A Tyrosine on the Strand: Binder Variants Against a LexA Family Protein

The most distinctive residue of this site is a tyrosine, set in a target strand among arginines and a proline, so that an aromatic ring, positive charge and open backbone lie close together. The target is a LexA family protein from Neokomagataea, and the sequence may be only one domain of it.

Target sequence: MTSYKGDRTTGFASPAAEACEGPVDLIAVLDLTRPQRYPMRVTGQSLESRGVRDGDIVIVDTALPLQAGRLVIACLNETLTLATVTRDQKGWWLQAATPGVPPRQLSSQEEIMLWGIVDGLVRLDP

The binder is a 66-residue minibinder with three helices and a short closing strand.

Starting design: SAKMMYRAIRKILKEKAKEDPEYEKYLKEFEEMYKEYKENGESEEEFIQKALAYAKKTLGPIDVVQ

Folding the sequences together gives this model.
């Protein structure tokens, strides 16, 4: 272990890594070592207006507090789906991306589980 | 909830097992993990964290519909 060191800067952002643009540690950048952070691959196109495209990888955080207007992953009848959340005087509402699905109040729906909040996006083919 | 997360991950493992028999072993291990949670007083939060870690290890990224 000691054969490579004598220098405390080797584990941190080397100029060569920055200059190459190649060796980015995506696990660290996306904080994926934490158990609450989960990568998911998006299928479909209903939320392109929110900047999410078919084939994107979203990073989901299961520990973030709910925030109005955020993209979330919800489990609807055992299917994981991308959705948005909103809040009004009656409480929190889920709007699934699927066209024609009406908004549903989270407090009244036992068949809905919020998996987590979308907190990152990776696109390989812009 | 732990139950809903269990059912979602179990469904994915079961679908994968149709294509790769090694996933049948992962499915069985995950079912046992849930059984132990139900029997041993593990908190819902503890199970959810274990389930997510297990899914990440065995499945990698999973698909979500928009």
């Amino acid at each position: 272990m000691t054969s490579y060191k004598g220098d405390r800067t080797t584990g941190f952002a080397s100029p060569a890594a920055e200059a190459c643009e190649g060796p980015v540690d995506l696990i660290a950048v996306l904080d994926l070592t934490r158990p609450q952070r989960y990568p998911m691959r998006v299928t479909g196109q209903s939320l392109e207006s929110r900047g999410v495209r078919d084939g994107d990888i979203v990073i989901v955080d299961t520990a973030l507090p709910l925030q109005a207007g955020r993209l979330v992953i919800a489990c609807l009848n055992e299917t994981l789906t991308l959705a948005t959340v909103t809040r009004d005087q009656k409480g929190w509402w889920l709007q699934a991306a699927t066209p024609g699905v009406p908004p549903r109040q989270l407090s009244s729906q036992e068949e809905i589980m919020l998996w987590g909040i979308v907190d990152g996006l990776v696109r390989l083919d812009p | 909830s732990a139950k809903m997360m269990y059912r979602a991950i179990r469904k994915i493992l079961k679908e994968k097992a149709k294509e790769d028999p090694e996933y049948e072993k992962y499915l069985k291990e995950f079912e046992e993990m849930y059984k132990e949670y139900k029997e041993n007083g593990e908190s819902e939060e503890e199970f959810i964290q274990k389930a997510l870690a297990y899914a990440k290890k065995t499945l990698g990224p999973i698909d979500v519909v928009q």

Every structure and every verdict below is computed; nothing was measured. The tyrosine is target Y38. In the starting model, binder L52, A55 and K56 on helix 3 and I62 on the strand all meet it. The binder strand, I62 to V65, runs between target strands, one holding P39 to T43 and the other L80 to L82. Helix 1 covers target E78, M113 and W115. Each variant is compared with the current lead, the best design so far.

The first variant carries A8V and Q49L. A8, on helix 1, only grazes target C75, E78 and W115; Q49, on helix 3, has no steady contact. The pair ranks better in the predictions and becomes the current lead. V8 now packs against E78, L80 and W115, and L49 against P35 and Q36. Added hydrophobic surface on both helices probably helps, though the two replacements are not separated.

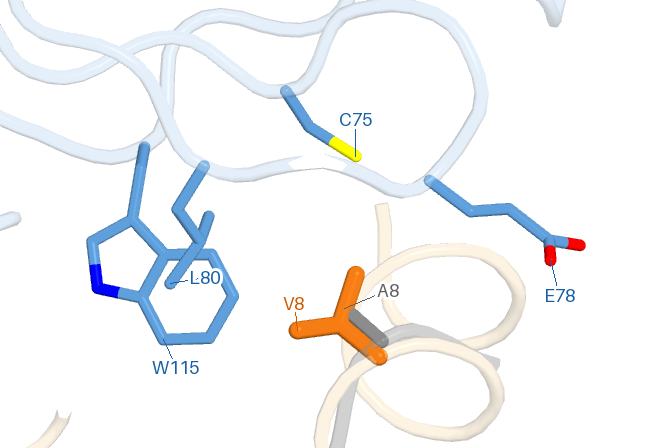
A8V, with the old side chain in gray, the new one in orange and target residues C75, E78, L80 and W115 in blue. The close-ups each come from a single predicted structure, whose polar contacts are dashed; the text follows the consensus of the predictions, so the two can differ.

The next variant combines G60W, V65D and Q66Y. The backbone of G60 hydrogen-bonds to Y38, V65 pairs backbone to backbone with L80 and L82, and the Q66 side chain hydrogen-bonds to the backbone of G44 and L47. The variant ranks far worse, and the lead stands. W60 loses its bond to Y38 and Y66 loses those side-chain bonds, while D65 keeps its pairing and gains a hydrogen bond to T43. The lost polar contacts may matter, but three changes came together.

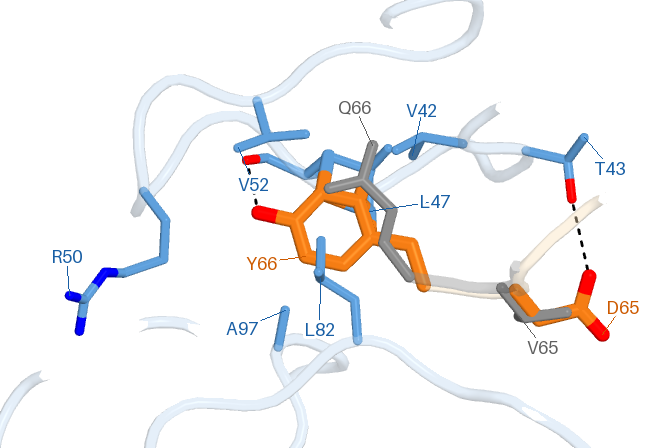
Q66Y and V65D near target residues V42, T43, L47, L82 and A97.

K56R and V64M follow. The K56 side chain hydrogen-bonds to the backbone of L32, R34 and R37; V64, mid-strand, packs on M40, V42, I73, L80 and T81. This variant is predicted to destabilize the complex strongly and is set aside. R56 keeps its bonds to R34 and R37 but not L32. M64 no longer packs on M40 or V42, and neighboring V65 loses its pairing with L80 and L82. Methionine's longer side chain may fit less well here, but arginine could share the blame.

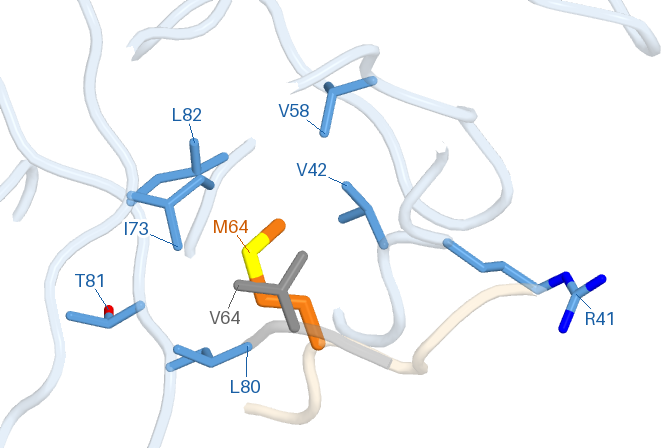
V64M beside target residues V42, I73, L80, T81 and L82.

Another variant joins R7M to K56E. R7, on helix 1, forms a salt bridge with target E78, and K56 holds the backbone contacts just described. The result ranks far worse, so the lead is unchanged. The model settles on no reliable pose, leaving no new contacts to read. Both replacements remove a positive charge, and K56E reverses it, which plausibly undoes these polar contacts.

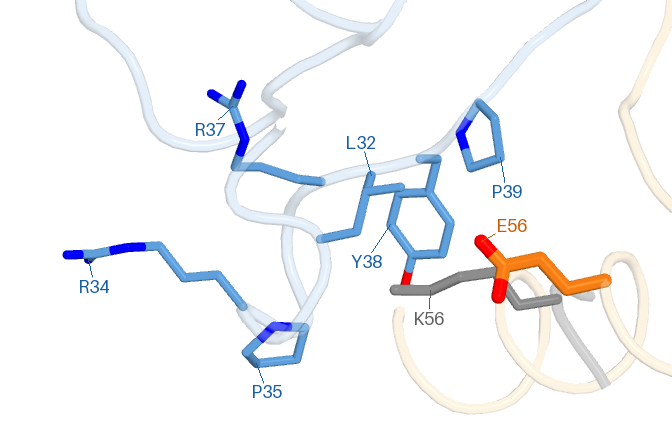
K56E near target residues L32, R34, R37, Y38 and P39.

I9M and L49A are tried together. I9, on helix 1, packs on W115, and L49 on P35 and Q36. The variant ranks worse and is not carried forward. M9 has no steady contact, A49 reaches only P35, and L52 also lets go of W115. Alanine's smaller side chain likely accounts for the lost contact with Q36; how much each replacement costs is unknown.

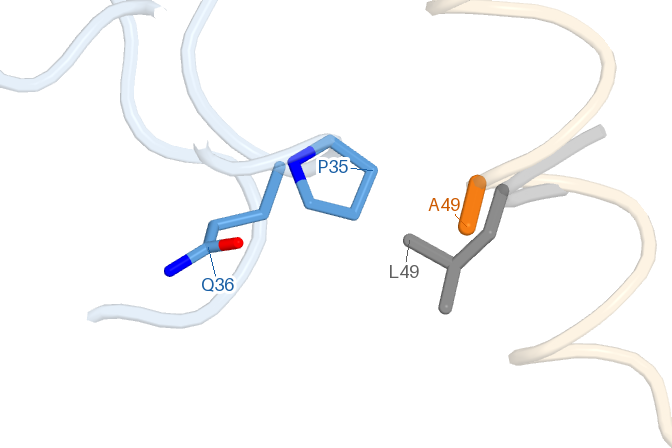
L49A beside target residues P35 and Q36.

P61A and I62D alter the entry to the strand. P61 packs on P39; I62 packs on Y38 and pairs through its backbone with P39 and R41. The variant is predicted to destabilize the complex by a wide margin, and the lead stays. No dependable pose emerges. A charged aspartate is a poor substitute for a hydrophobic side chain against the tyrosine ring, a likely part of the problem.

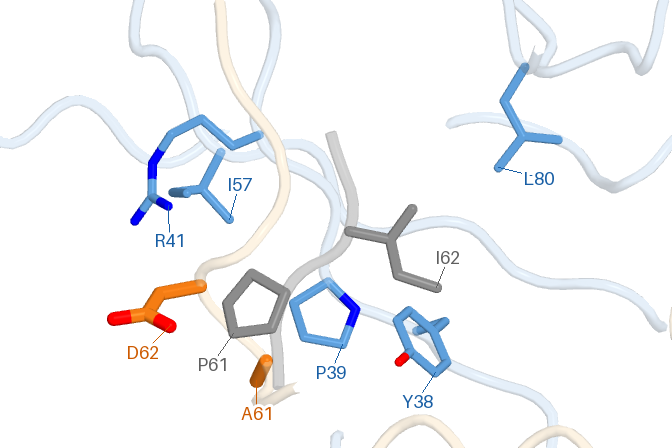
I62D and P61A, laid onto the earlier design's pose, near target residues Y38, P39, R41 and L80.

K56F and V64I return to two positions already seen, where lysine bonds to the target's backbone and valine packs between its strands. The pair ranks far worse and is dropped. I64 keeps the strand pairing and most of the packing, though not that on T81. F56 touches only P39, having lost every hydrogen bond K56 made. A phenyl ring cannot form lysine's side-chain hydrogen bonds, which may explain much of the fall, but the pair does not prove it.

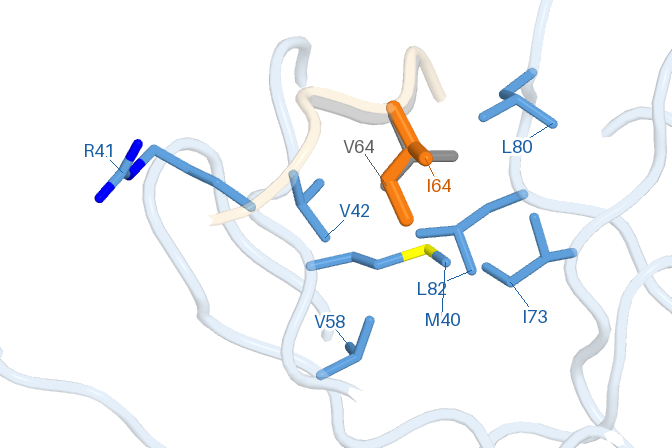
V64I among target residues M40, V42, I73, L80 and L82.

A55Y, V65F and Q66N come as a trio. A55, on helix 3, packs on Y38 and hydrogen-bonds to it through its backbone; V65 and Q66 have the roles described earlier. The trio ranks far worse, leaving the lead in place. Y55 loses that backbone bond, though its side chain gains one to the backbone of P39, and L49 no longer touches P35 or Q36. F65 and N66 keep most of their old contacts. The bulk of Y55 may disturb the helix's seating, but the other two changes remain possible causes.

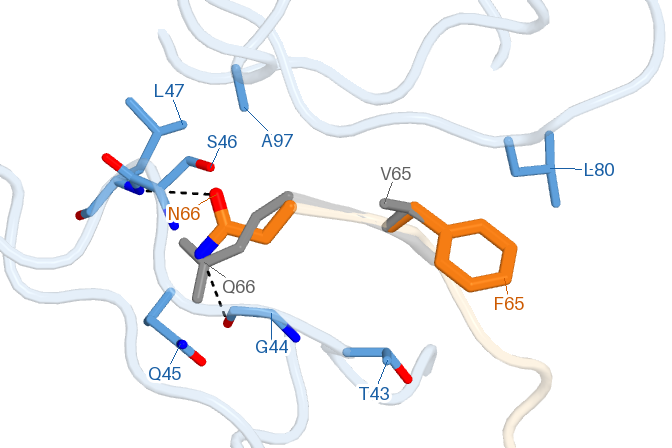
Q66N and V65F near target residues T43, G44, S46, L47 and L80.

M4V and L52Y test both helices. M4 packs on C75 and M113, and L52 on Y38 and W115. The variant ranks worse and is not adopted. V4 keeps both contacts, and Y52 even adds Q36 and T62, but L49 loses P35 and Q36. Tyrosine's larger ring may push that neighbor aside; local contact gains do not make the whole interface better.

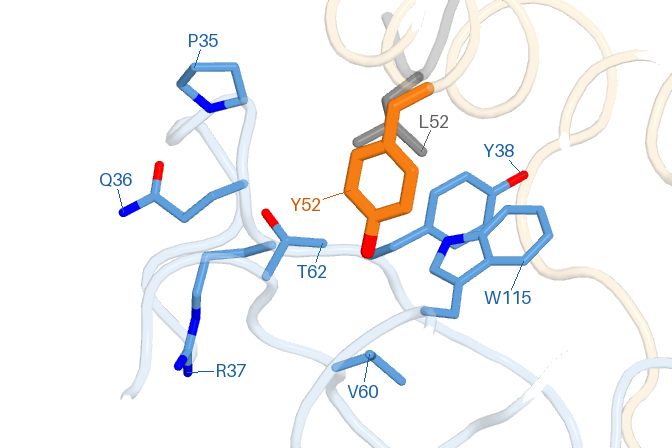
L52Y beside target residues Q36, Y38, T62 and W115.

L52Y appears again, now with I62F. Both original side chains, L52 and I62, pack on Y38. This pairing is predicted to destabilize the complex severely, and the lead holds. The model offers no trustworthy pose. Two larger aromatic side chains may crowd the tyrosine, though without a pose this remains a guess.

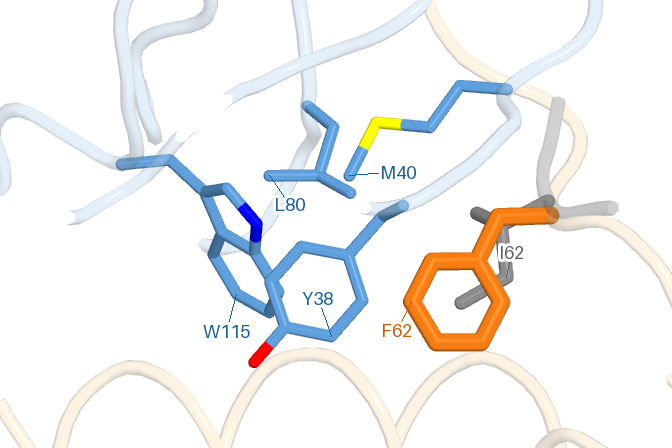
I62F near target residues Y38, M40, L80 and W115.

E22K and A55G come next. E22, on helix 2, has no steady contact; A55 packs on Y38 and bonds to it through its backbone. The variant ranks better and is the new lead. K22 still touches nothing steadily, and G55 keeps the backbone bond while giving up the packing. Elsewhere M4 gains W115, M5 gains T62 and K11 hydrogen-bonds to T79. A smaller residue may let the helix sit more comfortably by Y38, but the contacts do not show which replacement helps.

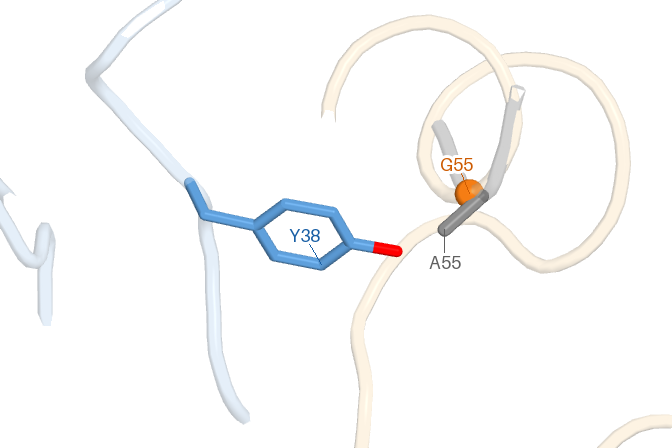
A55G beside target residue Y38.

A53T, D63P and V65I are made on that lead. A53 has no steady contact, D63 only grazes R41, and V65 pairs through its backbone with L82 and T81. The trio is predicted to stabilize the complex further and becomes the current lead. T53 and P63 make only slight contacts, while I65 packs on T79 and pairs with both L80 and L82. Isoleucine's extra hydrophobic surface may contribute, but no single replacement can be credited.

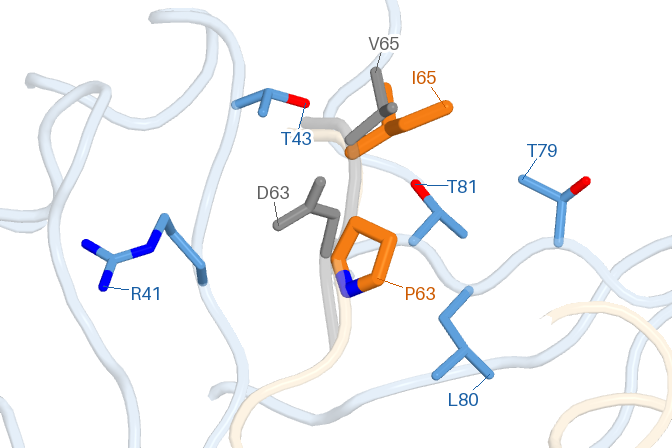
V65I and D63P near target residues R41, T43, T79, L80 and T81.

R7K and I62L are both conservative. R7 now packs on E78, and I62 on Y38, M40, L80 and W115. The variant ranks worse, so the lead stays. K7 and L62 show the same contacts as the residues they replace, so the contacts offer no explanation.

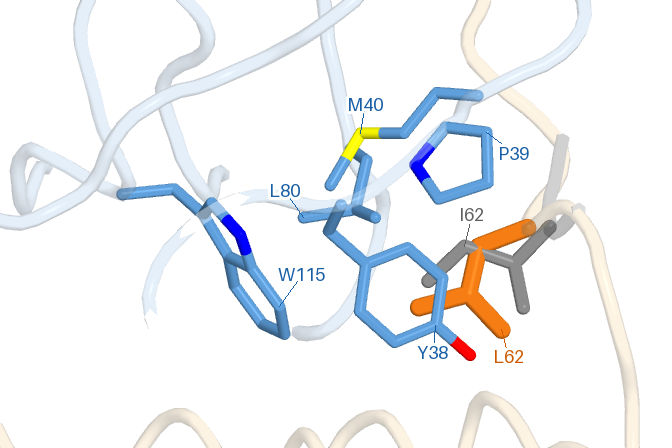
I62L among target residues Y38, P39, M40, L80 and W115.

V8I and I65L also exchange one hydrophobic residue for another. V8 packs on E78, L80 and W115, and I65 on T79. The pair ranks worse and is not kept. I8 adds C75 and L65 adds T43, yet V64 loses a backbone hydrogen bond to T43. That loss may reflect a small shift of the strand, from either replacement.

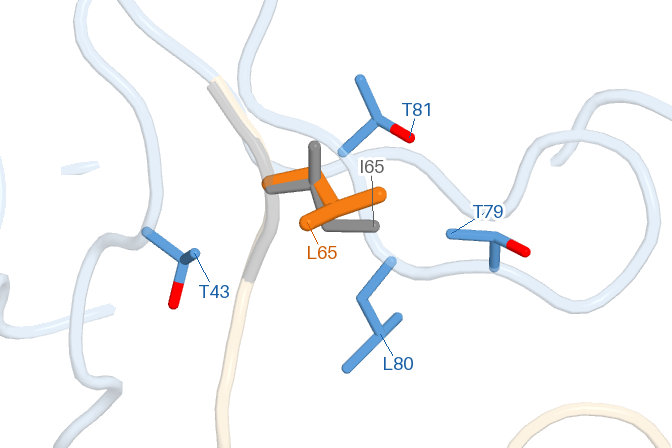
I65L near target residues T43, T79, L80 and T81.

I12V and Y54F sit on helices 1 and 3, and neither original residue has a steady target contact. The variant ranks about level with the lead, which is retained. The new residues touch nothing steadily either. Q66 loses some contacts with G44 and Q45 in this model, with no evident cost.

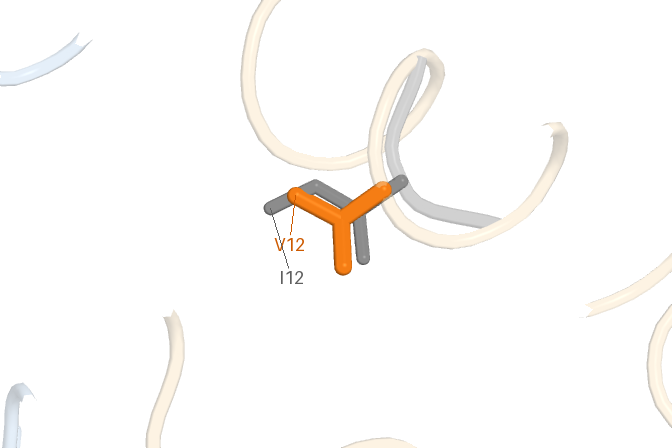
I12V, at a position with no target residue close enough to draw.

M5N and P61H change residues on helix 1 and the loop. M5 packs on T62 and W115, and P61 on P39. The variant ranks far worse and is abandoned. No convincing pose results. Asparagine is polar where methionine offered hydrophobic surface to W115, a plausible cost, but histidine may add its own.

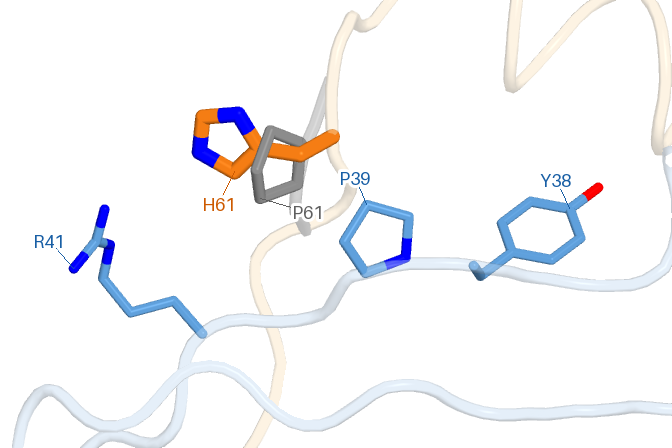
P61H near target residues Y38, P39 and R41.

E24A and E32K both lie on helix 2, where neither glutamate has a steady contact. The predicted ranking is essentially unchanged, and the lead remains. A24 and K32 are also free of steady contacts, which fits a surface facing away from the target.

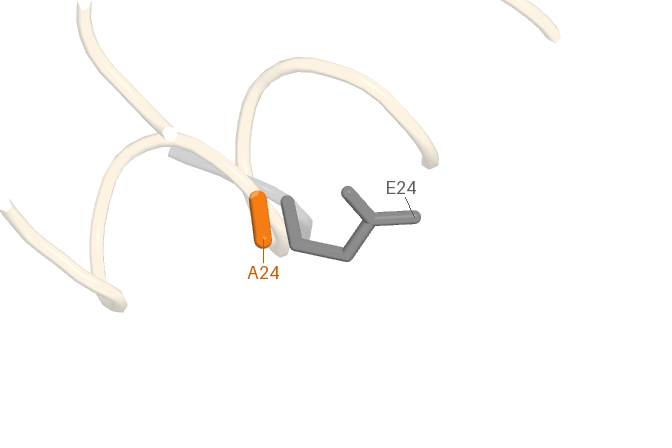
E24A, at a position with no target residue close enough to draw.

V64R and I65S change the middle of the strand. V64 packs on M40, V42, I73, L80, T81 and L82, and I65 on T79. The variant is predicted to destabilize the complex drastically, and the lead is kept. No credible pose survives. A charged and a polar side chain replace two hydrophobic ones, a likely reason for the failure.

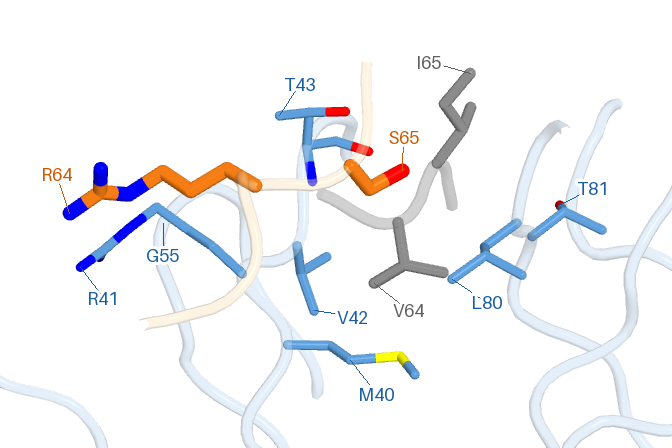
V64R and I65S, laid onto the earlier design's pose, near target residues M40, V42, T43, L80 and T81.

The overall best is therefore the design that gained A53T, D63P and V65I, on top of A8V, Q49L, E22K and A55G. It is predicted to rank far better than the start, with a confident modelled interface.

Final design: SAKMMYRVIRKILKEKAKEDPKYEKYLKEFEEMYKEYKENGESEEEFILKALTYGKKTLGPIPVIQ

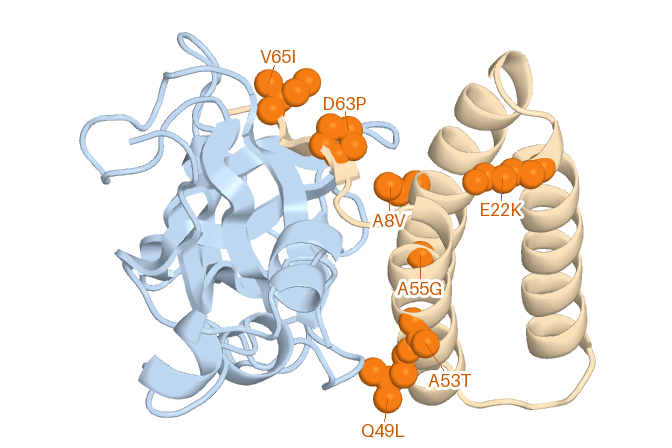
The whole final complex, with the target in pale blue, the binder in pale orange and side chains that differ from the start as orange spheres.

What the predictions favor is a binder strand seated between two target strands, flanked by two helices. At 62 and 64, keep isoleucine and valine: every replacement tried there, whether charged, larger or merely reshaped, ranks worse, though always alongside another change. At 65, valine serves and isoleucine appears in a better combination; aspartate, serine, phenylalanine and leucine all appear in worse ones. Around Y38, favor lysine at 56, whose side chain reaches the target's backbone, a small residue at 55, leucine at 52 and proline at 61. Glutamine at 66 bonds to the loop after T43, and neither tyrosine nor asparagine is favored there, with the same doubt about companions. On the helices, hydrophobic side chains suit 5, 8, 9 and 49, facing W115, L80 and P35, while position 7 seems best left as arginine beside E78. Avoid charge within the strand's hydrophobic contacts and bulk beside Y38. Positions 12, 24, 32 and 54, away from the target, appear tolerant of the changes tried.